An arginine on a helix near the target's N-terminus marked out this site, offering a binder both a charged tip to pair with and a long aliphatic stem to lean against. The target was a nucleotidyltransferase domain-containing protein from Chloroflexota, and the binder a helical minibinder of 68 residues.

Target sequence: MPMMYGFGPQRRQMLDAELQRLIDEMPQLGMESMFLIGPFARGEVGPGTALDLVVVQETDEPTHRRADFWTTHLRPRIGINFYVYTRDEFENPPSRDPVLHDAANNGERVYG

Starting design: PSPEAEKVLELFKKVVKAADEKSPEVEGALSKALRAIYRFGRENPEYKEIGEKMIEFLEKKVEEKAAQ

Modelled complex:
Amino acid sequence: MPMMYGFGPQRRQMLDAELQRLIDEMPQLGMESMFLIGPFARGEVGPGTALDLVVVQETDEPTHRRADFWTTHLRPRIGINFYVYTRDEFENPPSRDPVLHDAANNGERVYG
Amino acid sequence: PSPEAEKVLELFKKVVKAADEKSPEVEGALSKALRAIYRFGRENPEYKEIGEKMIEFLEKKVEEKAAQ
Repeated sequence: MPMMYGFGPQRRQMLDAELQRLIDEMPQLGMESMFLIGPFARGEVGPGTALDLVVVQETDEPTHRRADFWTTHLRPRIGINFYVYTRDEFENPPSRDPVLHDAANNGERVYG
Repeated sequence: PSPEAEKVLELFKKVVKAADEKSPEVEGALSKALRAIYRFGRENPEYKEIGEKMIEFLEKKVEEKAAQ
């Protein structure tokens, strides 16, 4: 059996385990709620599949800097894209925010 | 059973059916079922060990059917 054929289930297990770790750790650092979007939410798993996470938290940081807080404190072992919004931004999204529209239409609430 | 437990069982059964049919949707069904089982165990700690056994069963079932 070629060694490459076993990696799909292992990648899914890595993504699952990392998501559970994040759910364990992020609330104490200020996460209010979190939604899974993108390929993993759709069940699409490949060698480069990342977690795409919409995070709701209160923060004074500008949008472009918010992901660095989570990356720095969590030091993820897989690719993670953090899309961080305040509660007000999440509840009153601009009409052209494709991430929030994806979360509203296809998002899976995983915390909160 | 609670509405949450019923949803877990529904997702569990969908994985079994998808695996038996060798559906291309089986990995997506498995991913959703596993996340629901993990969340249920987090919210209901007395069922966490049962949930882990359900996950082990589903992963084994999918693996066995893929090998056929």

All structures here were predicted, and every verdict on binding was computed from their interfaces rather than measured.

The starting binder engaged mainly through helix 2. At one end, its E27 and L30 met that arginine, target R12, joined by E59 from helix 3. Farther along, binder R35, Y38, R39 and R42 faced the rest of the target helix and the neighbouring strands. Each variant was made from, and compared with, the best design up to that point, called the working design.

The first mutation, R35->W, replaced a binder arginine that lay against target L36 and E108 and formed a salt bridge with the latter. Predicted affinity decreased, and the variant could not be placed on the target with confidence. A rigid, neutral indole probably could not stand in for a flexible chain that supplied both packing and a positive charge.

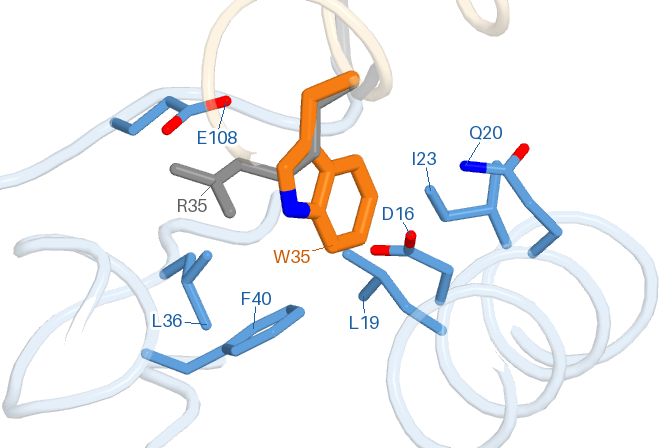
R35->W laid onto the earlier pose among target residues including L36, F40 and E108, with the old side chain gray, the new one orange and target residues blue. Dashes in these pictures mark polar contacts in a single prediction; the text follows the consensus of the predictions, so the two can differ.

R35->W + R42->H repeated that mutation and also replaced binder R42, which hydrogen-bonded to target Q20 and paired with D24. The combination was expected to reduce affinity. No reliable binding mode emerged, plausibly because both arginines had served acidic partners, though the histidine's own effect could not be separated out.

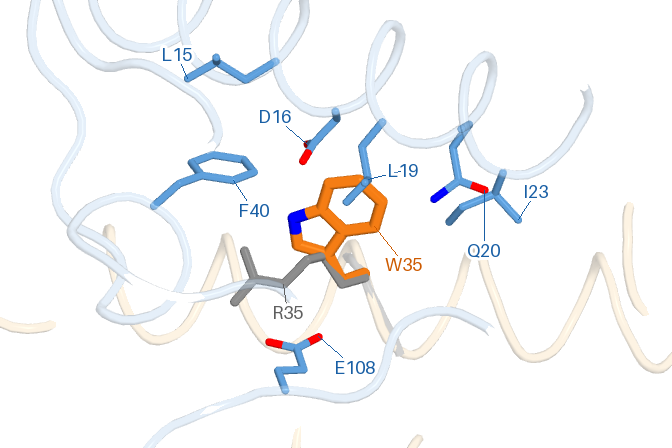
R35->W from the double variant, laid onto the earlier pose near target L19, I23, F40 and E108.

On helix 3, E59->L removed a salt bridge to target R12 and a hydrogen bond to Q13. Predicted affinity was essentially unchanged, so the starting design stayed. The leucine found no lasting partner, while binder E27 picked up target G8 and binder K32 reached target R42. Either the glutamate's polar contacts were worth little, or these adjustments offset their loss.

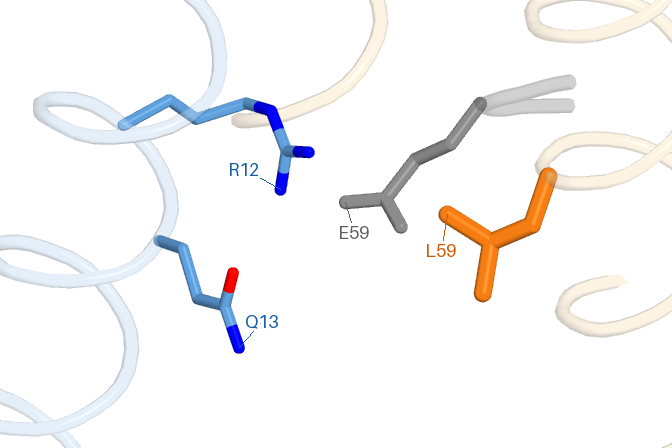
E59->L with target R12 and Q13.

L30->E + S31->V altered neighbours on helix 2: L30 rested on target R12, and S31 grazed R12 and F40. The result was a decrease in predicted affinity. With no trustworthy pose to inspect, either mutation could have been responsible, since one put a charge at a packing position and the other added a branched side chain that helices accommodate poorly.

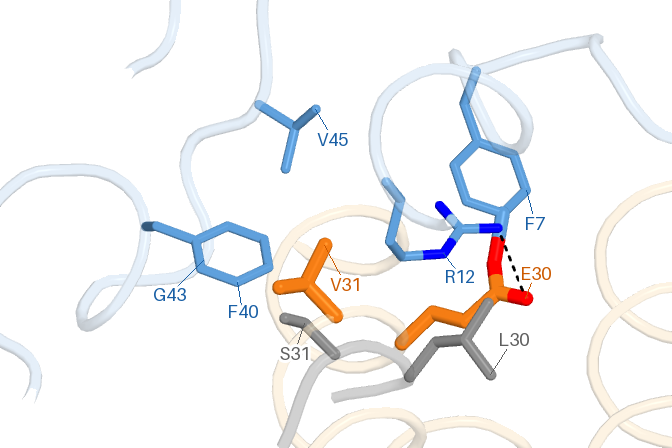
L30->E + S31->V with target F7, R12, F40, G43 and V45.

L34->I reshaped a side chain in the middle of helix 2 that only brushed target R12 and D16. Predicted affinity increased, and this variant became the working design. Isoleucine touched the same residues just as lightly, so the contacts did not explain the gain.

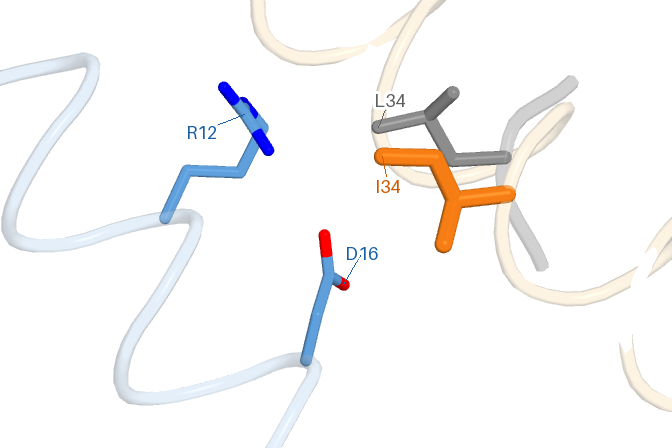
L34->I with target R12 and D16.

One helical turn along, Y38->R replaced a ring that lay against target Q20. This mutation was expected to enhance affinity and was carried forward. The arginine itself only skimmed target D16 and Q20. Elsewhere, binder E27 gained packing on target G8, binder K32 met target R42, and binder R42 traded its hydrogen bond to Q20 for one to the backbone of target V110. The benefit may have come from this resettling of the helix, or from placing a positive charge near D16.

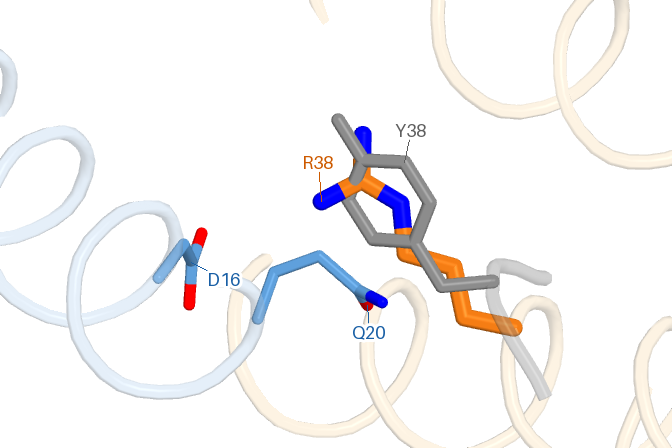
Y38->R with target D16 and Q20.

In the working design, I34 now sat firmly against target R12 and D16, and I34->H put an imidazole in its place. Predicted affinity decreased sharply. Histidine made only glancing contact with those residues, although binder S31 gained a hydrogen bond to D16. A flat, polar ring apparently filled this spot less well than a compact aliphatic group.

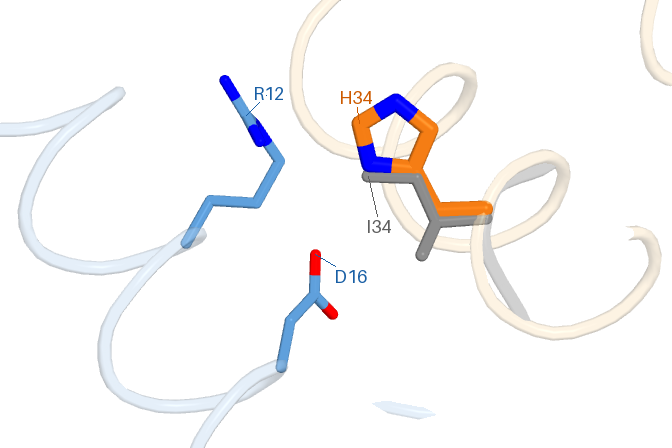
I34->H with target R12 and D16.

E27->D + K32->L came next. Binder E27 had nestled against target G8, P9, R12 and V45 while forming a salt bridge with R12, and K32 had leaned on target R42. A large decrease in predicted affinity followed, and the pose became uncertain. Aspartate may have been too short to span the glutamate's contacts, but the loss of the lysine could also have mattered.

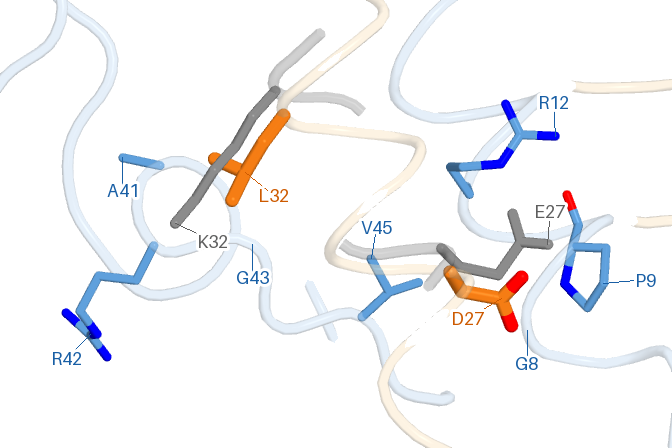
E27->D + K32->L among target residues including G8, P9, R12, R42 and V45.

In R39->Y + K61->Y, the outgoing R39 had hydrogen-bonded to the backbone of target R109 and packed against that residue, bringing like charges close together. K61, on helix 3, had no persistent target contact. Together the mutations increased predicted affinity, and both entered the working design. Y39 spread across target R109, V110 and Y111 and hydrogen-bonded to the backbone of G112, while Y61 stayed out of the interface. Broader packing and relief of repulsion at position 39 offered a likely explanation, although neither mutation was tried alone.

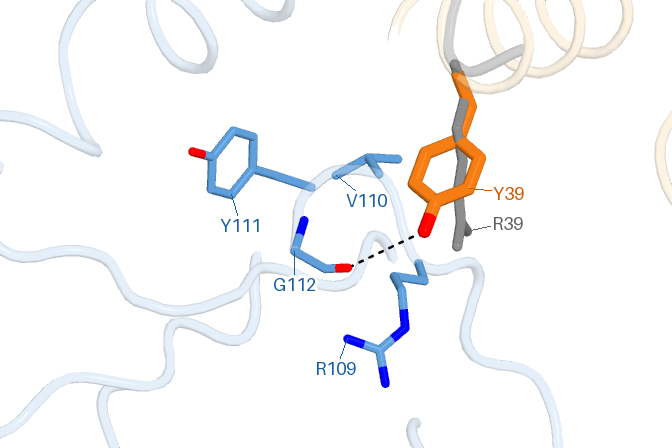
R39->Y with target R109, V110, Y111 and G112.

R38->P exchanged the arginine that lightly touched target D16 and Q20 for proline. It was expected to reduce affinity greatly. The binder adopted a different pose, with P38 just reaching target Y83. Proline lacks the amide hydrogen needed for helical hydrogen bonding, so it probably disturbed the helix that carried most of the interface.

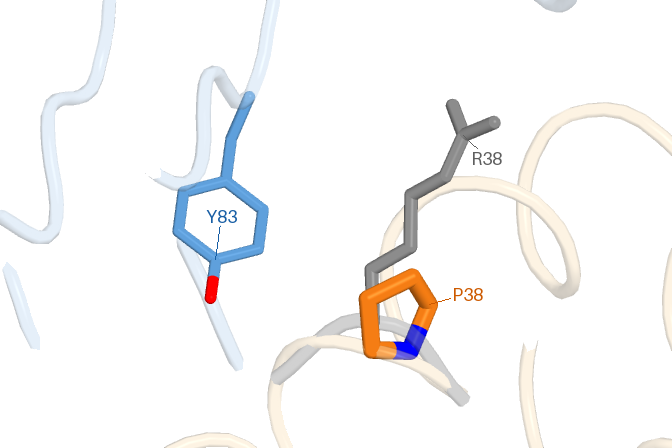
R38->P near target Y83, with the old binder laid onto the new pose.

L30->E, this time alone, replaced the leucine resting on target R12. Predicted affinity decreased steeply. The glutamate held no stable contact, and binder E27 lost its packing against target G8, P9 and V45. An acid might seem a natural partner for arginine, but this position appeared to need nonpolar contact with it, which may also have kept residue 27 seated.

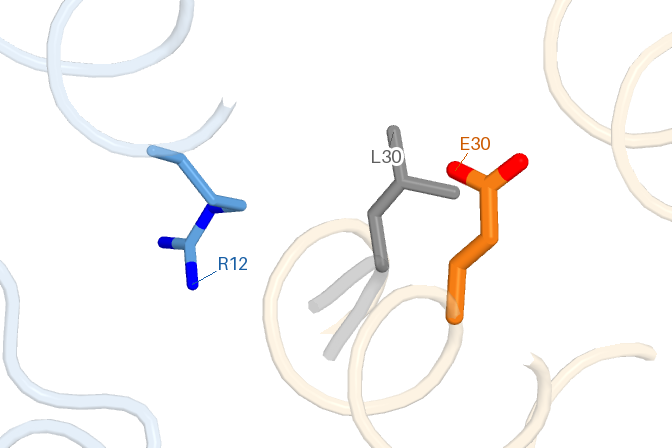
L30->E with target R12.

I34->K placed a long, positive side chain where isoleucine packed against target R12 and D16. The decrease in predicted affinity was large. Lysine engaged neither residue consistently. Binder S31 and R35 bonded to D16 instead, while E27 lost its salt bridge to R12 and its contact with G8 and P9. As with histidine, giving up aliphatic packing seemed costly, and repulsion from R12 may have added to the penalty.

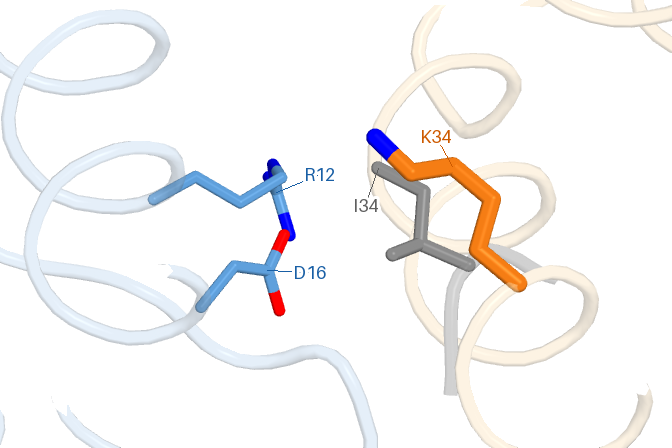
I34->K with target R12 and D16.

E27->K + Y39->R changed both ends of the interface. E27 had paired with target R12 and touched G8, P9 and V45, and Y39 had covered target R109 to Y111 and bonded to the G112 backbone. The pair was expected to reduce affinity severely, and no dependable complex was predicted. Each mutation set a positive charge near a target arginine, so repulsion was plausible at either end.

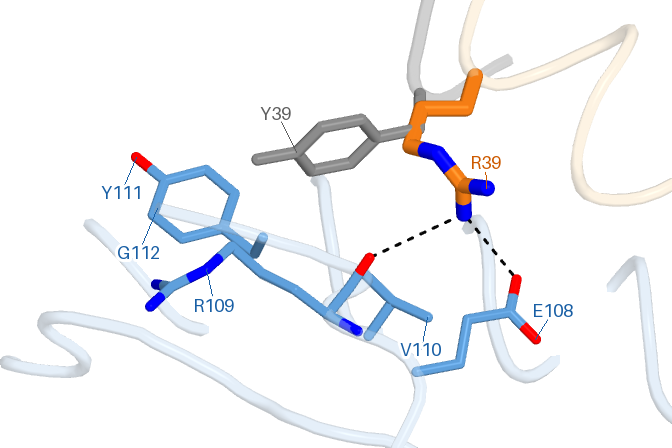
Y39->R with target E108, R109, V110, Y111 and G112.

E27->Q + L30->E moved a negative charge one turn along the helix, neutralizing the salt-bridge partner of target R12 and replacing the leucine that lay against it. Predicted affinity decreased markedly. Q27 retained contact with target G8 and V45, and E30 now packed against R12 and formed a salt bridge with it. Binder S31 gained a hydrogen bond to target D16, but I34 lost its packing on R12 and D16. The new ion pair apparently did not repay what was given up around it.

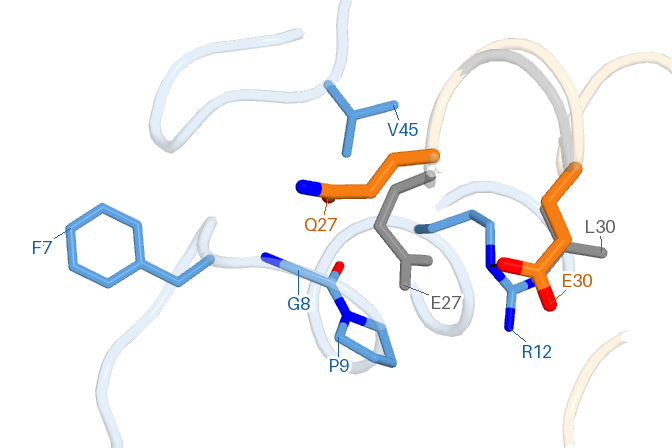
E27->Q + L30->E with target F7, G8, P9, R12 and V45.

E27->Q alone left L30 in place and changed only the glutamate that paired with target R12 and lay against G8, P9 and V45. Predicted affinity increased, making this the working design. Glutamine packed against all of those residues and hydrogen-bonded to R12, although binder I34 slipped off that arginine. A neutral amide of the same length may have been cheaper to shield from water while still providing a polar partner. The comparison also pointed to L30->E as the harmful part of the preceding variant.

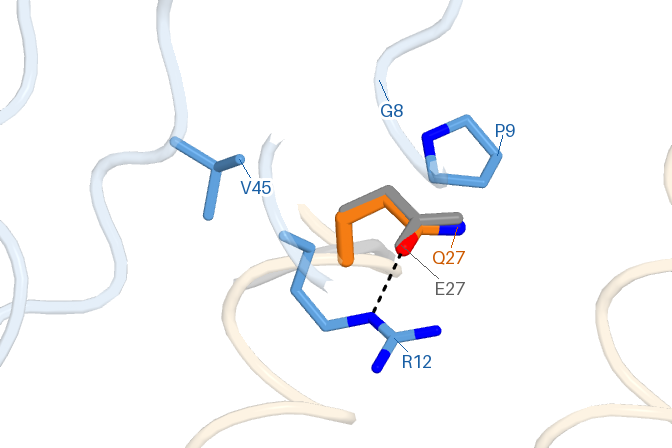
E27->Q with target G8, P9, R12 and V45.

Q27->L substituted a purely nonpolar side chain for the glutamine that bonded to target R12 and fitted against G8, P9 and V45. This was expected to reduce affinity substantially, and the variant had no convincing placement. Being neutral was probably not enough, since branched leucine could offer neither glutamine's reach nor its hydrogen bond.

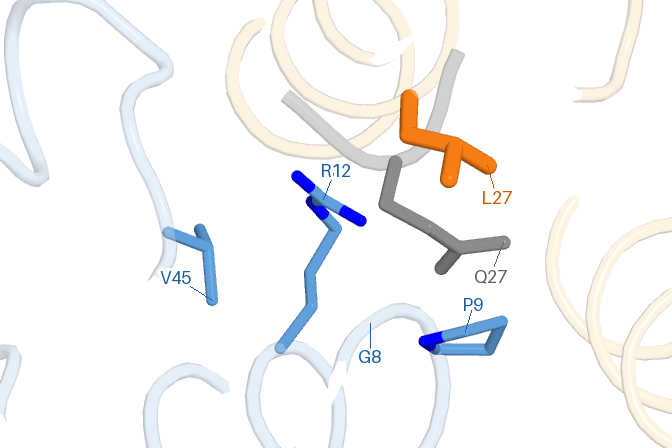
Q27->L with target G8, P9, R12 and V45.

The best design overall therefore carried E27->Q + L34->I + Y38->R + R39->Y + K61->Y. Its interface was confidently modelled, and its predicted affinity was far higher than that of the starting design.

Final design: PSPEAEKVLELFKKVVKAADEKSPEVQGALSKAIRAIRYFGRENPEYKEIGEKMIEFLEKYVEEKAAQ

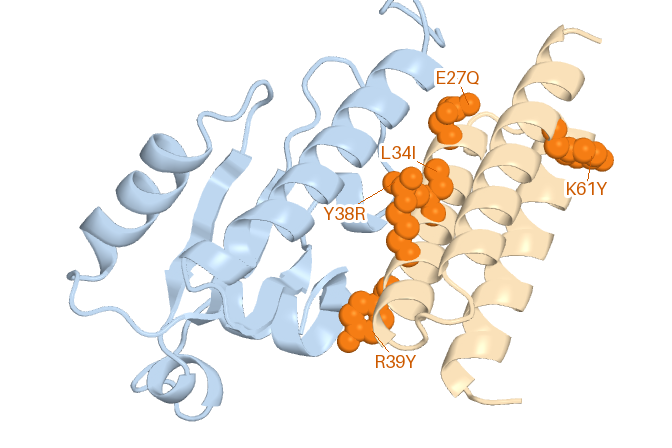
The whole final complex, with the target pale blue, the binder pale orange and the side chains that differ from the start as orange spheres.

For this target, the predictions favored an unbroken helix that surrounded target R12 with well-fitted, uncharged side chains. Binder position 27 did best with glutamine, which combined packing on target G8, P9 and V45 with a hydrogen bond to the arginine. Positions 30 and 34 favored aliphatic residues, leucine against R12 and isoleucine against D16. Binder S31 packed against target R12 and F40, and K32 bonded to the backbone of target R42, though neither was varied alone. The salt bridge from binder E59 appeared dispensable.

Toward the target's strands, the predictions favored keeping arginine at binder position 35, where it finally lay against target L19, L36 and F40, bonded to the F40 backbone and paired with E108. They preferred arginine to tyrosine at 38 and, with the caveat that it arrived alongside Y61, tyrosine at 39 over target R109 to Y111. Binder R42 completed this end against target I23 and the V110 backbone. They argued against tryptophan at 35, proline at 38, glutamate at 30, histidine or lysine at 34 and leucine at 27, and, less certainly, against a shortened side chain at 27 or positive charges facing target R12 and R109.